Biochemist: The target is a WIYLD domain-containing protein from the BOP clade: MPRQRPKKGERRIDAAIDHFTPMGYATADVRAVVKKLLQVVYGGNDGWPFLEEDSYRVVQEALFEKQEQEDHQQQPHPHPQSHDAMKEV

The starting antibody Fv, numbered sequentially along each chain, is: VH: EVQLQQSGAELVRPGASVKLSCKASGYTYTFTAFHWVKQTPVHGLEWIGAIIPGLGRIVYNQKFKGKATLTADISSTTAYMELRSLTSEDSAVYFCISEVIFSDKDYWGQGTTLTVSS VL: DIVMTQSPSSLAVSAGEKVTLSCKSSQSLLLDDDDVNLLAWYQQKPGLSPTLLIYWGSIRASGVPDRFTGSGSGTDFTLTITSVQAEDLAVYYCKQGEYRLTFGGGTKLEIK

The two are predicted to dock like this:
């Protein structure tokens, strides 16, 4: 018997995206971070409970670290004007 | 660039334990994995396990459970592997590998030669 | 457990020749969502640590010469070296995975 598949907008990835996009993160960045965490840190979709724990804390830390790595790459570019959800010091 | 400096060659007796180290320079990221790999002429490269210190996660190859124990010291950016109850089968070159999870690059240490001899 | 099988175990060729190295996996390495394979190739020159050549089946790592090409999908993968050079003397390993890793047995390449 085929099992019911989630509809678009009801998947766990869609919930993660809905969590982070109001904070100014791009959908593509959320997808990339979640995918990499599941593949490399948790070994598959059984990792979703770890990503969802503490209001996606691990995903938040990963998004922050990815942004820091991109800033560190020293690209010759105009100032990115995307949403910066972090308060300046 | 990340560089990994592994501890020096070890010559030990059967039944002893040894603790190998792998110090990273330039380690600054929560999402860095340290893998350990054993190399012998007979078996080639065998993955032992990995530790992600920033997340407190450790994963072992089932073959090496009970033989290897992985630890890390975040403040000194050093990964450790302890091998216990050594036999001649544990004689090998051991590599550590650093992977920054959100990059497409890994870094290998220079290897540590372990010789277990009676 | 995934088994990785490389062939040949060794070969010797003249400089300038083309070589193909085989790596076979007991299970598909293809990720459905992205059409990428979790397969990497490493080069280990004598006395040195392995270095990454190819990742995701076909993407050259930074600084790797164009003569190295990774191809294949699913369970069958090939590393091709066009116009082999003396510095290509090495053992070549394939590796599956990013979480739990498995290496092939290696192919030793010698230059006549």
């Amino acid at each position: 018997m085929p099992r019911q598949r989630p509809k678009k907008g009801e998947r766990r990835i869609d919930a993660a995206i809905d969590h982070f996009t109001p904070m100014g993160y791009a959908t593509a960045d959320v997808r990339a971070v979640v995918k990499k965490l599941l593949q490399v840190v948790y070994g598959g979709n059984d990792g979703w409970p770890f990503l969802e724990e503490d209001s996606y804390r691990v995903v938040q830390e990963a998004l922050f670290e990815k942004q820091e790595q991109e800033d560190h790459q020293q690209q010759p570019h105009p100032h990115p004007q995307s949403h910066d959800a972090m308060k300046e010091v | 660039e990340v560089q990994l400096q592994q501890s020096g060659a070890e010559l030990v007796r059967p039944g002893a334990s040894v603790k190998l180290s792998c110090k990273a320079s330039g380690y600054t990221y929560t999402f860095t994995a340290f893998h350990w790999v054993k190399q012998t002429p007979v078996h080639g490269l065998e993955w032992i396990g990995a530790i992600i210190p920033g997340l407190g996660r450790i994963v072992y190859n089932q073959k090496f459970k009970g033989k290897a124990t992985l630890t890390a010291d975040i403040s000194s950016t050093t990964a450790y592997m302890e091998l216990r109850s050594l036999t001649s089968e544990d004689s090998a070159v051991y590599f550590c590998i650093s992977e920054v999870i959100f990059s497409d690059k890994d870094y290998w240490g220079q290897g540590t030669t372990l010789t277990v001899s009676s | 457990d995934i088994v990785m099988t490389q062939s040949p175990s060794s070969l010797a060729v003249s400089a300038g020749e083309k070589v193909t190295l085989s790596c076979k996996s007991s299970q598909s390495l293809l990720l459905d969502d992205d059409d990428v394979n979790l397969l990497a190739w490493y080069q280990q020159k004598p006395g040195l640590s392995p270095t990454l050549l190819i990742y995701w089946g076909s993407i050259r790592a930074s600084g790797v010469p164009d003569r190295f090409t990774g191809s294949g999908s699913g369970t069958d993968f090939t590393l091709t070296i066009t116009s082999v050079q003396a510095e290509d003397l090495a053992v070549y390993y394939c590796k599956q995975g990013e979480y739990r890793l498995t290496f092939g047995g290696g192919t030793k390449l010698e230059i006549k």

All structures and outcomes here are computed, and no experiment backs any statement about binding.

What does L:Asp33Ile + L:Tyr99Leu do?

Structural biologist: L:Asp33, in CDR-L1, has no stable contact, while L:Tyr99, in CDR-L3, lies against target Val40 through Gly43 (unprefixed residues are always the target's). The modelled interface improves, and this design becomes the parent sequence. The pose shifts, L:Leu99 keeps only Val41, and L:Ile33 settles against Ile13, Val34, Lys35, Leu38 and Trp48. That largely nonpolar patch plausibly suits isoleucine better than a carboxylate, though neither substitution is tested alone.

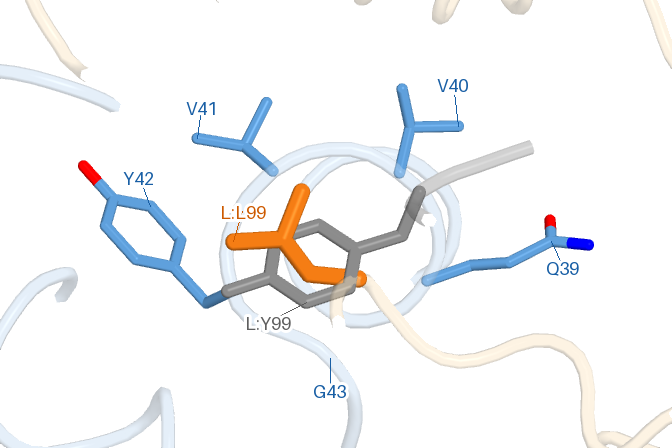
L:Tyr99Leu beside target Gln39 through Gly43, with the old side chain gray, the new one orange and target residues blue. The close-ups each come from a single predicted structure, whose polar contacts are dashed; a bond that most other predictions lack is treated as absent in the text.

Biochemist: What about H:Thr30Leu + H:Phe31Met in CDR-H1?

Structural biologist: H:Thr30 hydrogen-bonds to Glu65 through both backbone and side chain, and H:Phe31 nestles among Leu37, Val41, Val58, Glu61 and Ala62. The design ranks far worse and is dropped. Leucine keeps the backbone bond and reaches His79 but has no hydroxyl for Glu65, while methionine only grazes the phenylalanine's site. Losing either the hydroxyl or the broad, rigid ring could be responsible.

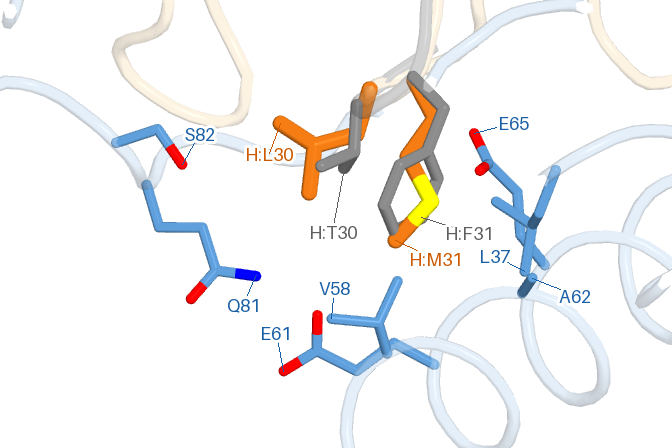
H:Thr30Leu + H:Phe31Met near target Leu37, Val58 and Glu65, with the old binder laid onto the new pose.

Biochemist: How does L:Leu31Asp + L:Asp34Ser fare?

Structural biologist: L:Leu31 rests on Lys35, Leu38 and Gly44, and L:Asp34 forms salt bridges with Arg31 and Lys35. The modelled interaction gets much weaker, so the parent sequence stays. The variant cannot be placed reliably, leaving no new contacts to interpret. Presumably it is costly to put a charge on a nonpolar contact while removing one that pairs with basic residues.

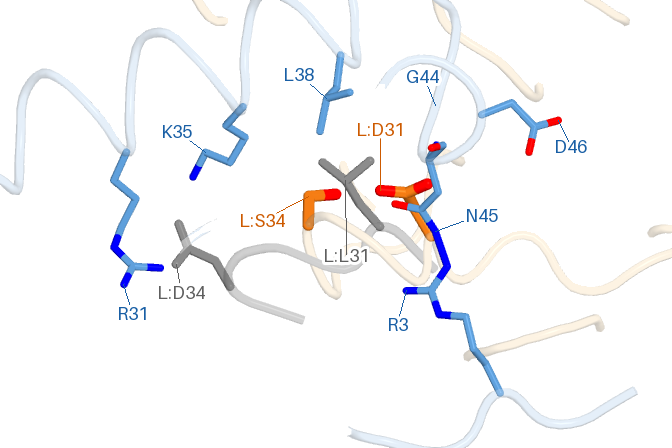
L:Leu31Asp + L:Asp34Ser near target Arg31, Lys35 and Leu38, with the variant laid onto the earlier pose.

Biochemist: And H:Leu55Met + H:Arg57Met + L:Ile33Trp?

Structural biologist: In CDR-H2, H:Leu55 skims Val41 and Tyr42, while H:Arg57 bonds to the Val41 backbone and leans on Tyr42. L:Ile33 occupies its nonpolar patch. This design ranks worse and is set aside. Both methionines touch Val41, and the tryptophan keeps the patch while adding bonds to Arg31 and Asn45. However, the pose shifts, the arginine's bond is gone, and L:Leu31 loses Leu38 and Gly44. The new contacts may not compensate for those displaced.

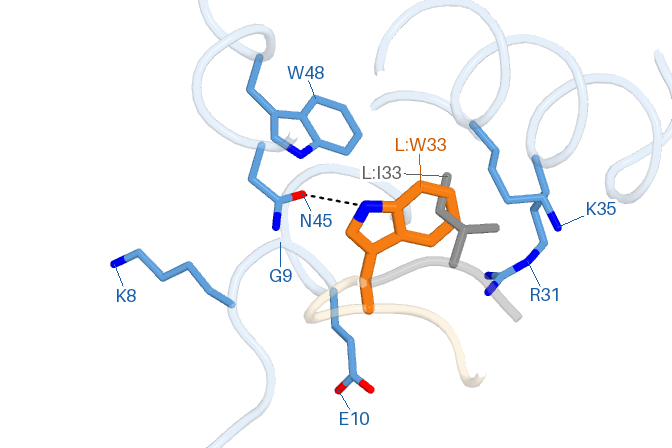
L:Ile33Trp near target Arg31, Lys35, Asn45 and Trp48, with the old binder laid onto the new pose.

Biochemist: What happens with H:Val100Tyr + H:Ile101Val + L:Leu31Ile?

Structural biologist: In CDR-H3, H:Val100 hardly reaches Lys36 and Val40, whereas H:Ile101 sits against Lys36, Leu37 and Val40. L:Leu31 covers Lys35, Leu38 and Gly44. The modelled interface deteriorates sharply, and nothing is kept. The tyrosine bonds to Gln69 and the valine retains the isoleucine's partners, but the pose moves and L:Ile31 touches only Asn45. Tyrosine's bulk or isoleucine's branching near the backbone might upset the fit.

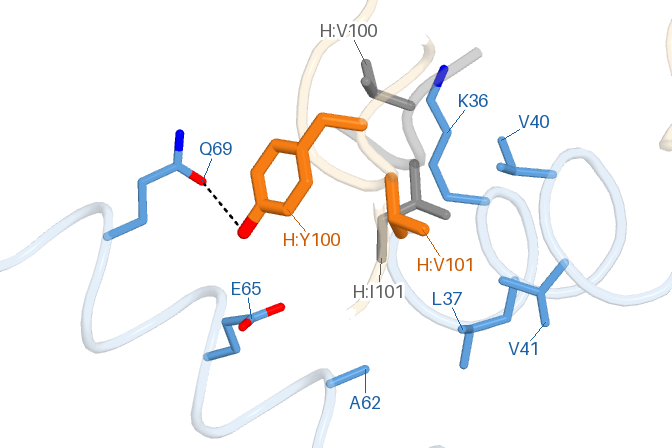
H:Val100Tyr + H:Ile101Val with target Lys36, Leu37, Val40 and Gln69.

Biochemist: What comes of H:Val100Gly + L:Asp35Ser?

Structural biologist: H:Val100 is marginal to Lys36 and Val40, and L:Asp35 has no lasting partner. The modelled interaction gets stronger, making this the new parent sequence. Neither new residue adds a contact, although L:Asp32 gains a hydrogen bond to Asn45. The contacts do not really explain the gain; greater freedom in CDR-H3 or less crowded negative charge in CDR-L1 are possibilities.

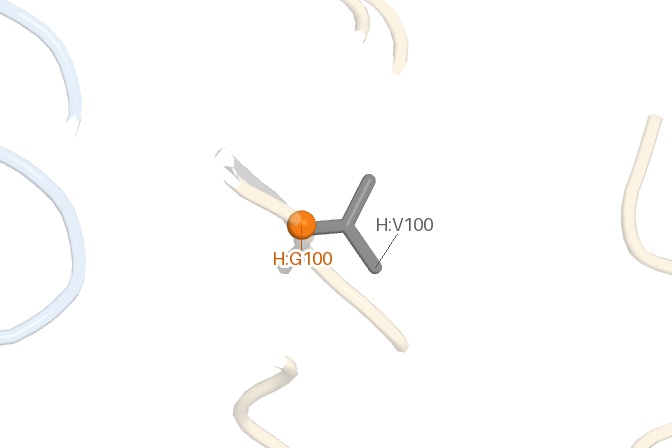
H:Val100Gly, with no target residue close enough to draw.

Biochemist: How about H:Lys105Ile + L:Ile59Thr?

Structural biologist: Neither H:Lys105 in CDR-H3 nor L:Ile59 in CDR-L2 steadily touches the target. The ranking is essentially unchanged, and so the parent sequence stands. The replacements make no contacts either, which probably explains the indifference.

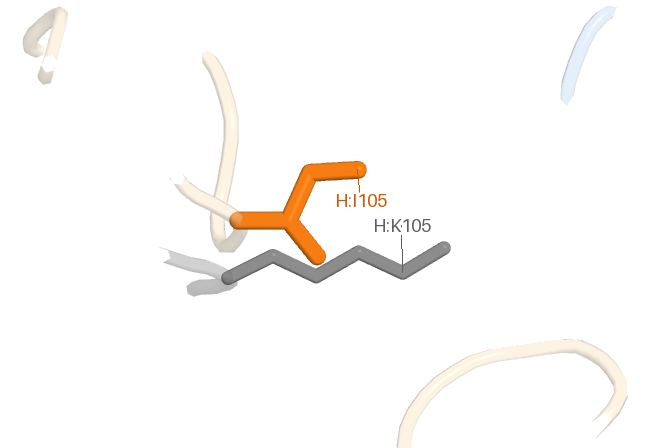
H:Lys105Ile, with no target residue near enough to show.

Biochemist: What does H:Leu55Ser + H:Ile101Val give?

Structural biologist: H:Leu55 just brushes Val41, and H:Ile101 presses on Lys36, Leu37 and Val40. The modelled interaction gets weaker, so both substitutions are discarded. Serine loses touch with the target, while valine keeps the same partners with one carbon fewer. Thinner nonpolar coverage of this helix is a plausible cause, from either position or both.

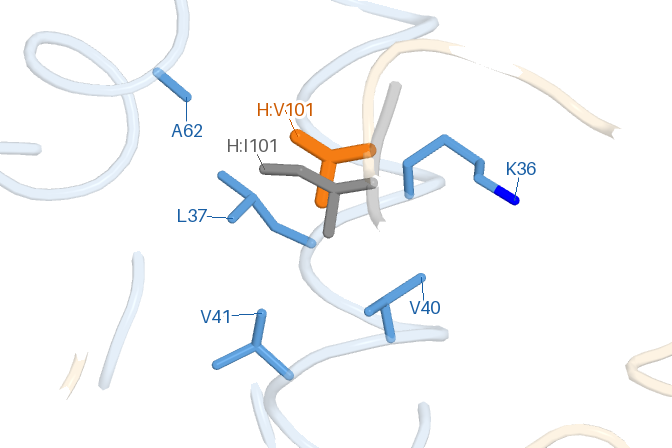
H:Ile101Val against target Lys36, Leu37 and Val40.

Biochemist: And H:Ile52Val + H:Gly54His?

Structural biologist: H:Ile52 contacts Val41, and H:Gly54 has no regular partner. The modelled interface holds about level, and the design is not adopted. Valine now only skims Val41, while histidine just reaches Glu61. This edge of CDR-H2 seems tolerant, unless a small loss and gain cancel.

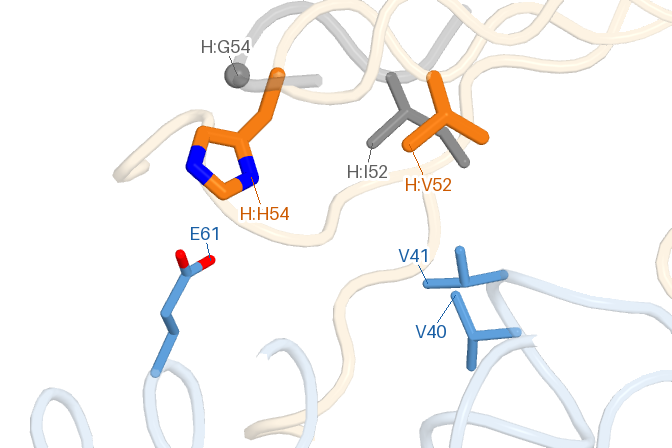
H:Ile52Val + H:Gly54His near target Val40, Val41 and Glu61.

Biochemist: What is the effect of H:Asp104Glu + L:Leu31Arg?

Structural biologist: H:Asp104 lies at the fringe of Lys36, and L:Leu31 rests on Lys35, Leu38 and Gly44. The design ranks far worse, leaving the parent sequence in place. The pose shifts, the glutamate finds no partner, and the arginine ends up near the like-charged Lys36. Repulsion and lost leucine packing probably contribute, though the glutamate may too.

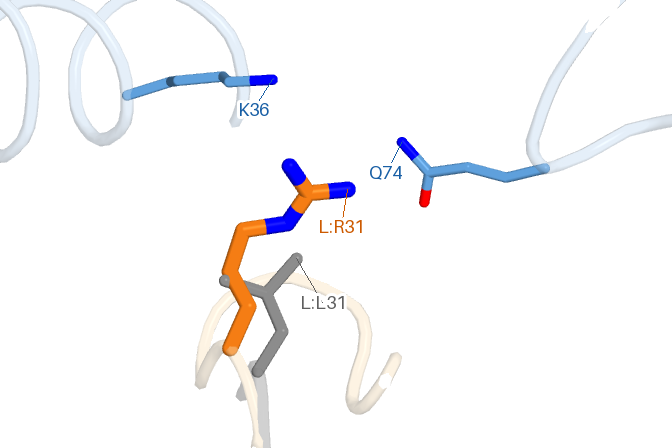
L:Leu31Arg near target Lys36 and Gln74, with the old binder laid onto the new pose.

Biochemist: How does H:Glu99Val + L:Ile33Tyr compare?

Structural biologist: H:Glu99 lies against Val40, and L:Ile33 against Ile13, Val34, Lys35 and Trp48. The modelled interaction stays about as strong, and neither substitution carries forward. Valine preserves the Val40 contact, suggesting that packing there needs no charge. Tyrosine meets Gly9, Ile13 and Lys35, but L:Leu31 loses Leu38 and Gly44, so the ring appears to rearrange contacts without net benefit.

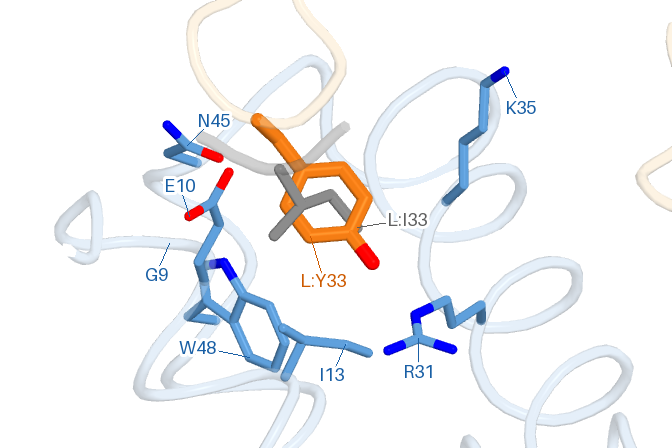
L:Ile33Tyr among target Gly9, Ile13, Lys35 and Trp48.

Biochemist: What about H:Phe31Tyr + L:Asp34Thr?

Structural biologist: H:Phe31 fills the site between Leu37, Val41, Val58, Glu61 and Ala62, while L:Asp34 pairs with Arg31 and Lys35. The modelled interface deteriorates severely, and the design is dropped. No dependable arrangement of the complex emerges. The added hydroxyl may be hard to bury, and threonine cannot form salt bridges. Both designs lacking L:Asp34 lose a reliable placement, though each carries another substitution.

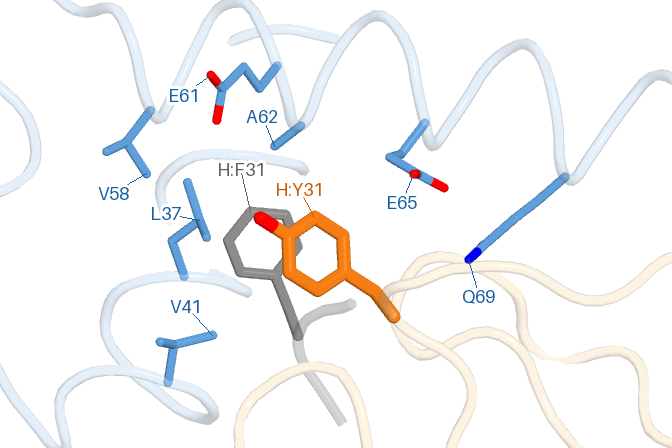
H:Phe31Tyr with target Leu37, Val41, Val58, Glu61 and Ala62.

Biochemist: And H:Phe31Leu + L:Leu31Ile?

Structural biologist: H:Phe31 has those same partners, and L:Leu31 has Lys35, Leu38 and Gly44. The modelled interaction gets far weaker, so the parent sequence is retained. H:Leu31 makes only glancing contact in the ring's site, L:Ile31 scarcely reaches Gln39, and the L:Leu30 backbone bond to Asn45 disappears. Both substitutions stay hydrophobic, which suggests that shape matters in at least one of these sites.

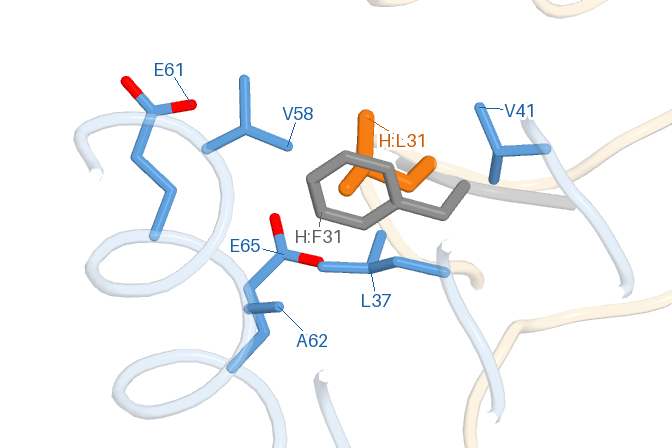
H:Phe31Leu near target Leu37, Val41, Val58 and Ala62.

Biochemist: What follows from H:Glu99Gly + H:Asp104Glu?

Structural biologist: H:Glu99 contacts Val40, and H:Asp104 is barely within reach of Lys36. This design ranks much worse and is not kept. Glycine loses Val40, the new glutamate only brushes Gln73, and in the shifted pose H:Ile101 and H:Ser103 both let go of Lys36. Since valine is tolerated at H:99, having a side chain there may matter. But H:Asp104Glu appears in two much poorer designs and could equally be responsible.

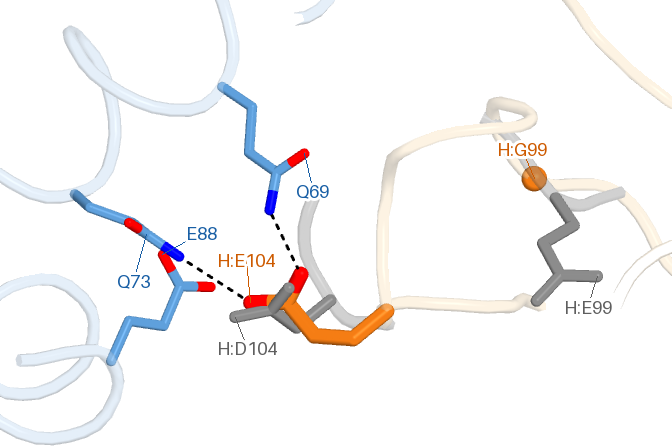
H:Glu99Gly + H:Asp104Glu near target Gln69 and Gln73, with the old binder laid onto the new pose.

Biochemist: What does H:Lys105Ile + L:Ile59Thr + L:Glu98Asp do?

Structural biologist: H:Lys105 and L:Ile59 make no steady contacts, while L:Glu98, in CDR-L3, lies against Gly43 and Gly44. The modelled interface improves, and all three substitutions are kept. L:Asp98 hydrogen-bonds to Gln39 and sits against it, as L:Val36 gains Lys35 and L:Leu99 gains Gly43. The other two still touch nothing and were neutral as a pair on this same parent sequence, so the gain points to L:Glu98Asp. The shorter side chain probably positions its carboxylate better for the glutamine amide.

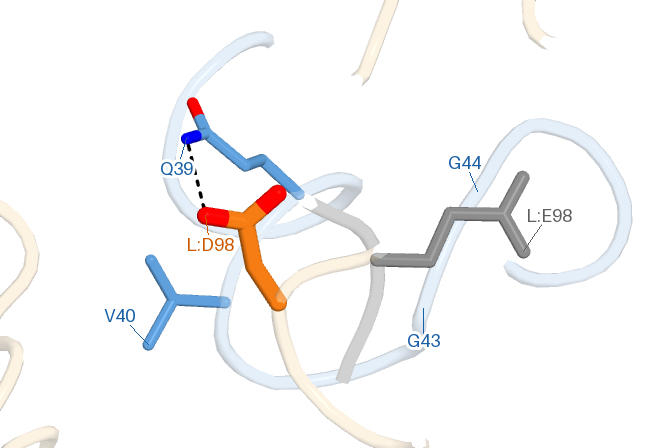
L:Glu98Asp beside target Gln39, Val40, Gly43 and Gly44.

Biochemist: Which design is best overall?

Structural biologist: That one, which ranks far better than the start and has a confidently predicted interface. It carries H:Val100Gly + H:Lys105Ile + L:Asp33Ile + L:Asp35Ser + L:Ile59Thr + L:Glu98Asp + L:Tyr99Leu.

Its sequence is: VH: EVQLQQSGAELVRPGASVKLSCKASGYTYTFTAFHWVKQTPVHGLEWIGAIIPGLGRIVYNQKFKGKATLTADISSTTAYMELRSLTSEDSAVYFCISEGIFSDIDYWGQGTTLTVSS VL: DIVMTQSPSSLAVSAGEKVTLSCKSSQSLLLDIDSVNLLAWYQQKPGLSPTLLIYWGSTRASGVPDRFTGSGSGTDFTLTITSVQAEDLAVYYCKQGDLRLTFGGGTKLEIK

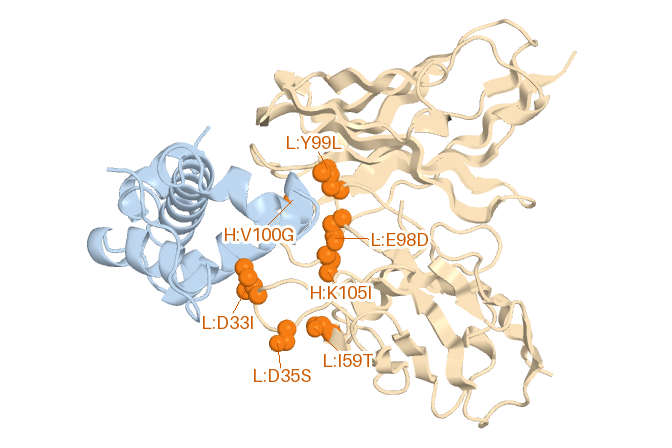
The whole final complex, with the target pale blue, the binder pale orange and side chains that differ from the start as orange spheres.

Biochemist: So what does this target want from a binder?

Structural biologist: The predictions favor well-fitted nonpolar side chains on its helices: phenylalanine at H:31 among Leu37, Val41 and Val58, isoleucine at H:101 over Leu37 and Val40, leucine at L:31 on Leu38 and Gly44, and isoleucine at L:33 by Val34, Leu38 and Trp48.

Around these, they favor matched polar groups. L:Asp34 pairs with Arg31 and Lys35, L:Asp98 bonds to Gln39, H:Thr30 to Glu65, and H:Arg57 to the Val41 backbone. H:Glu99 covers Val40 and, in the best design, also engages Lys36 and Gln39. Glycine is accommodated at H:100.

They argue against replacing H:Phe31 or L:Leu31, even conservatively, removing the L:Asp34 charge, lengthening H:Asp104, shortening H:Ile101, stripping H:99 to glycine, or bringing positive charge near Lys36. Larger rings at L:33 show no advantage. Because these substitutions all come in combinations, each warning is an inference about the individual residue.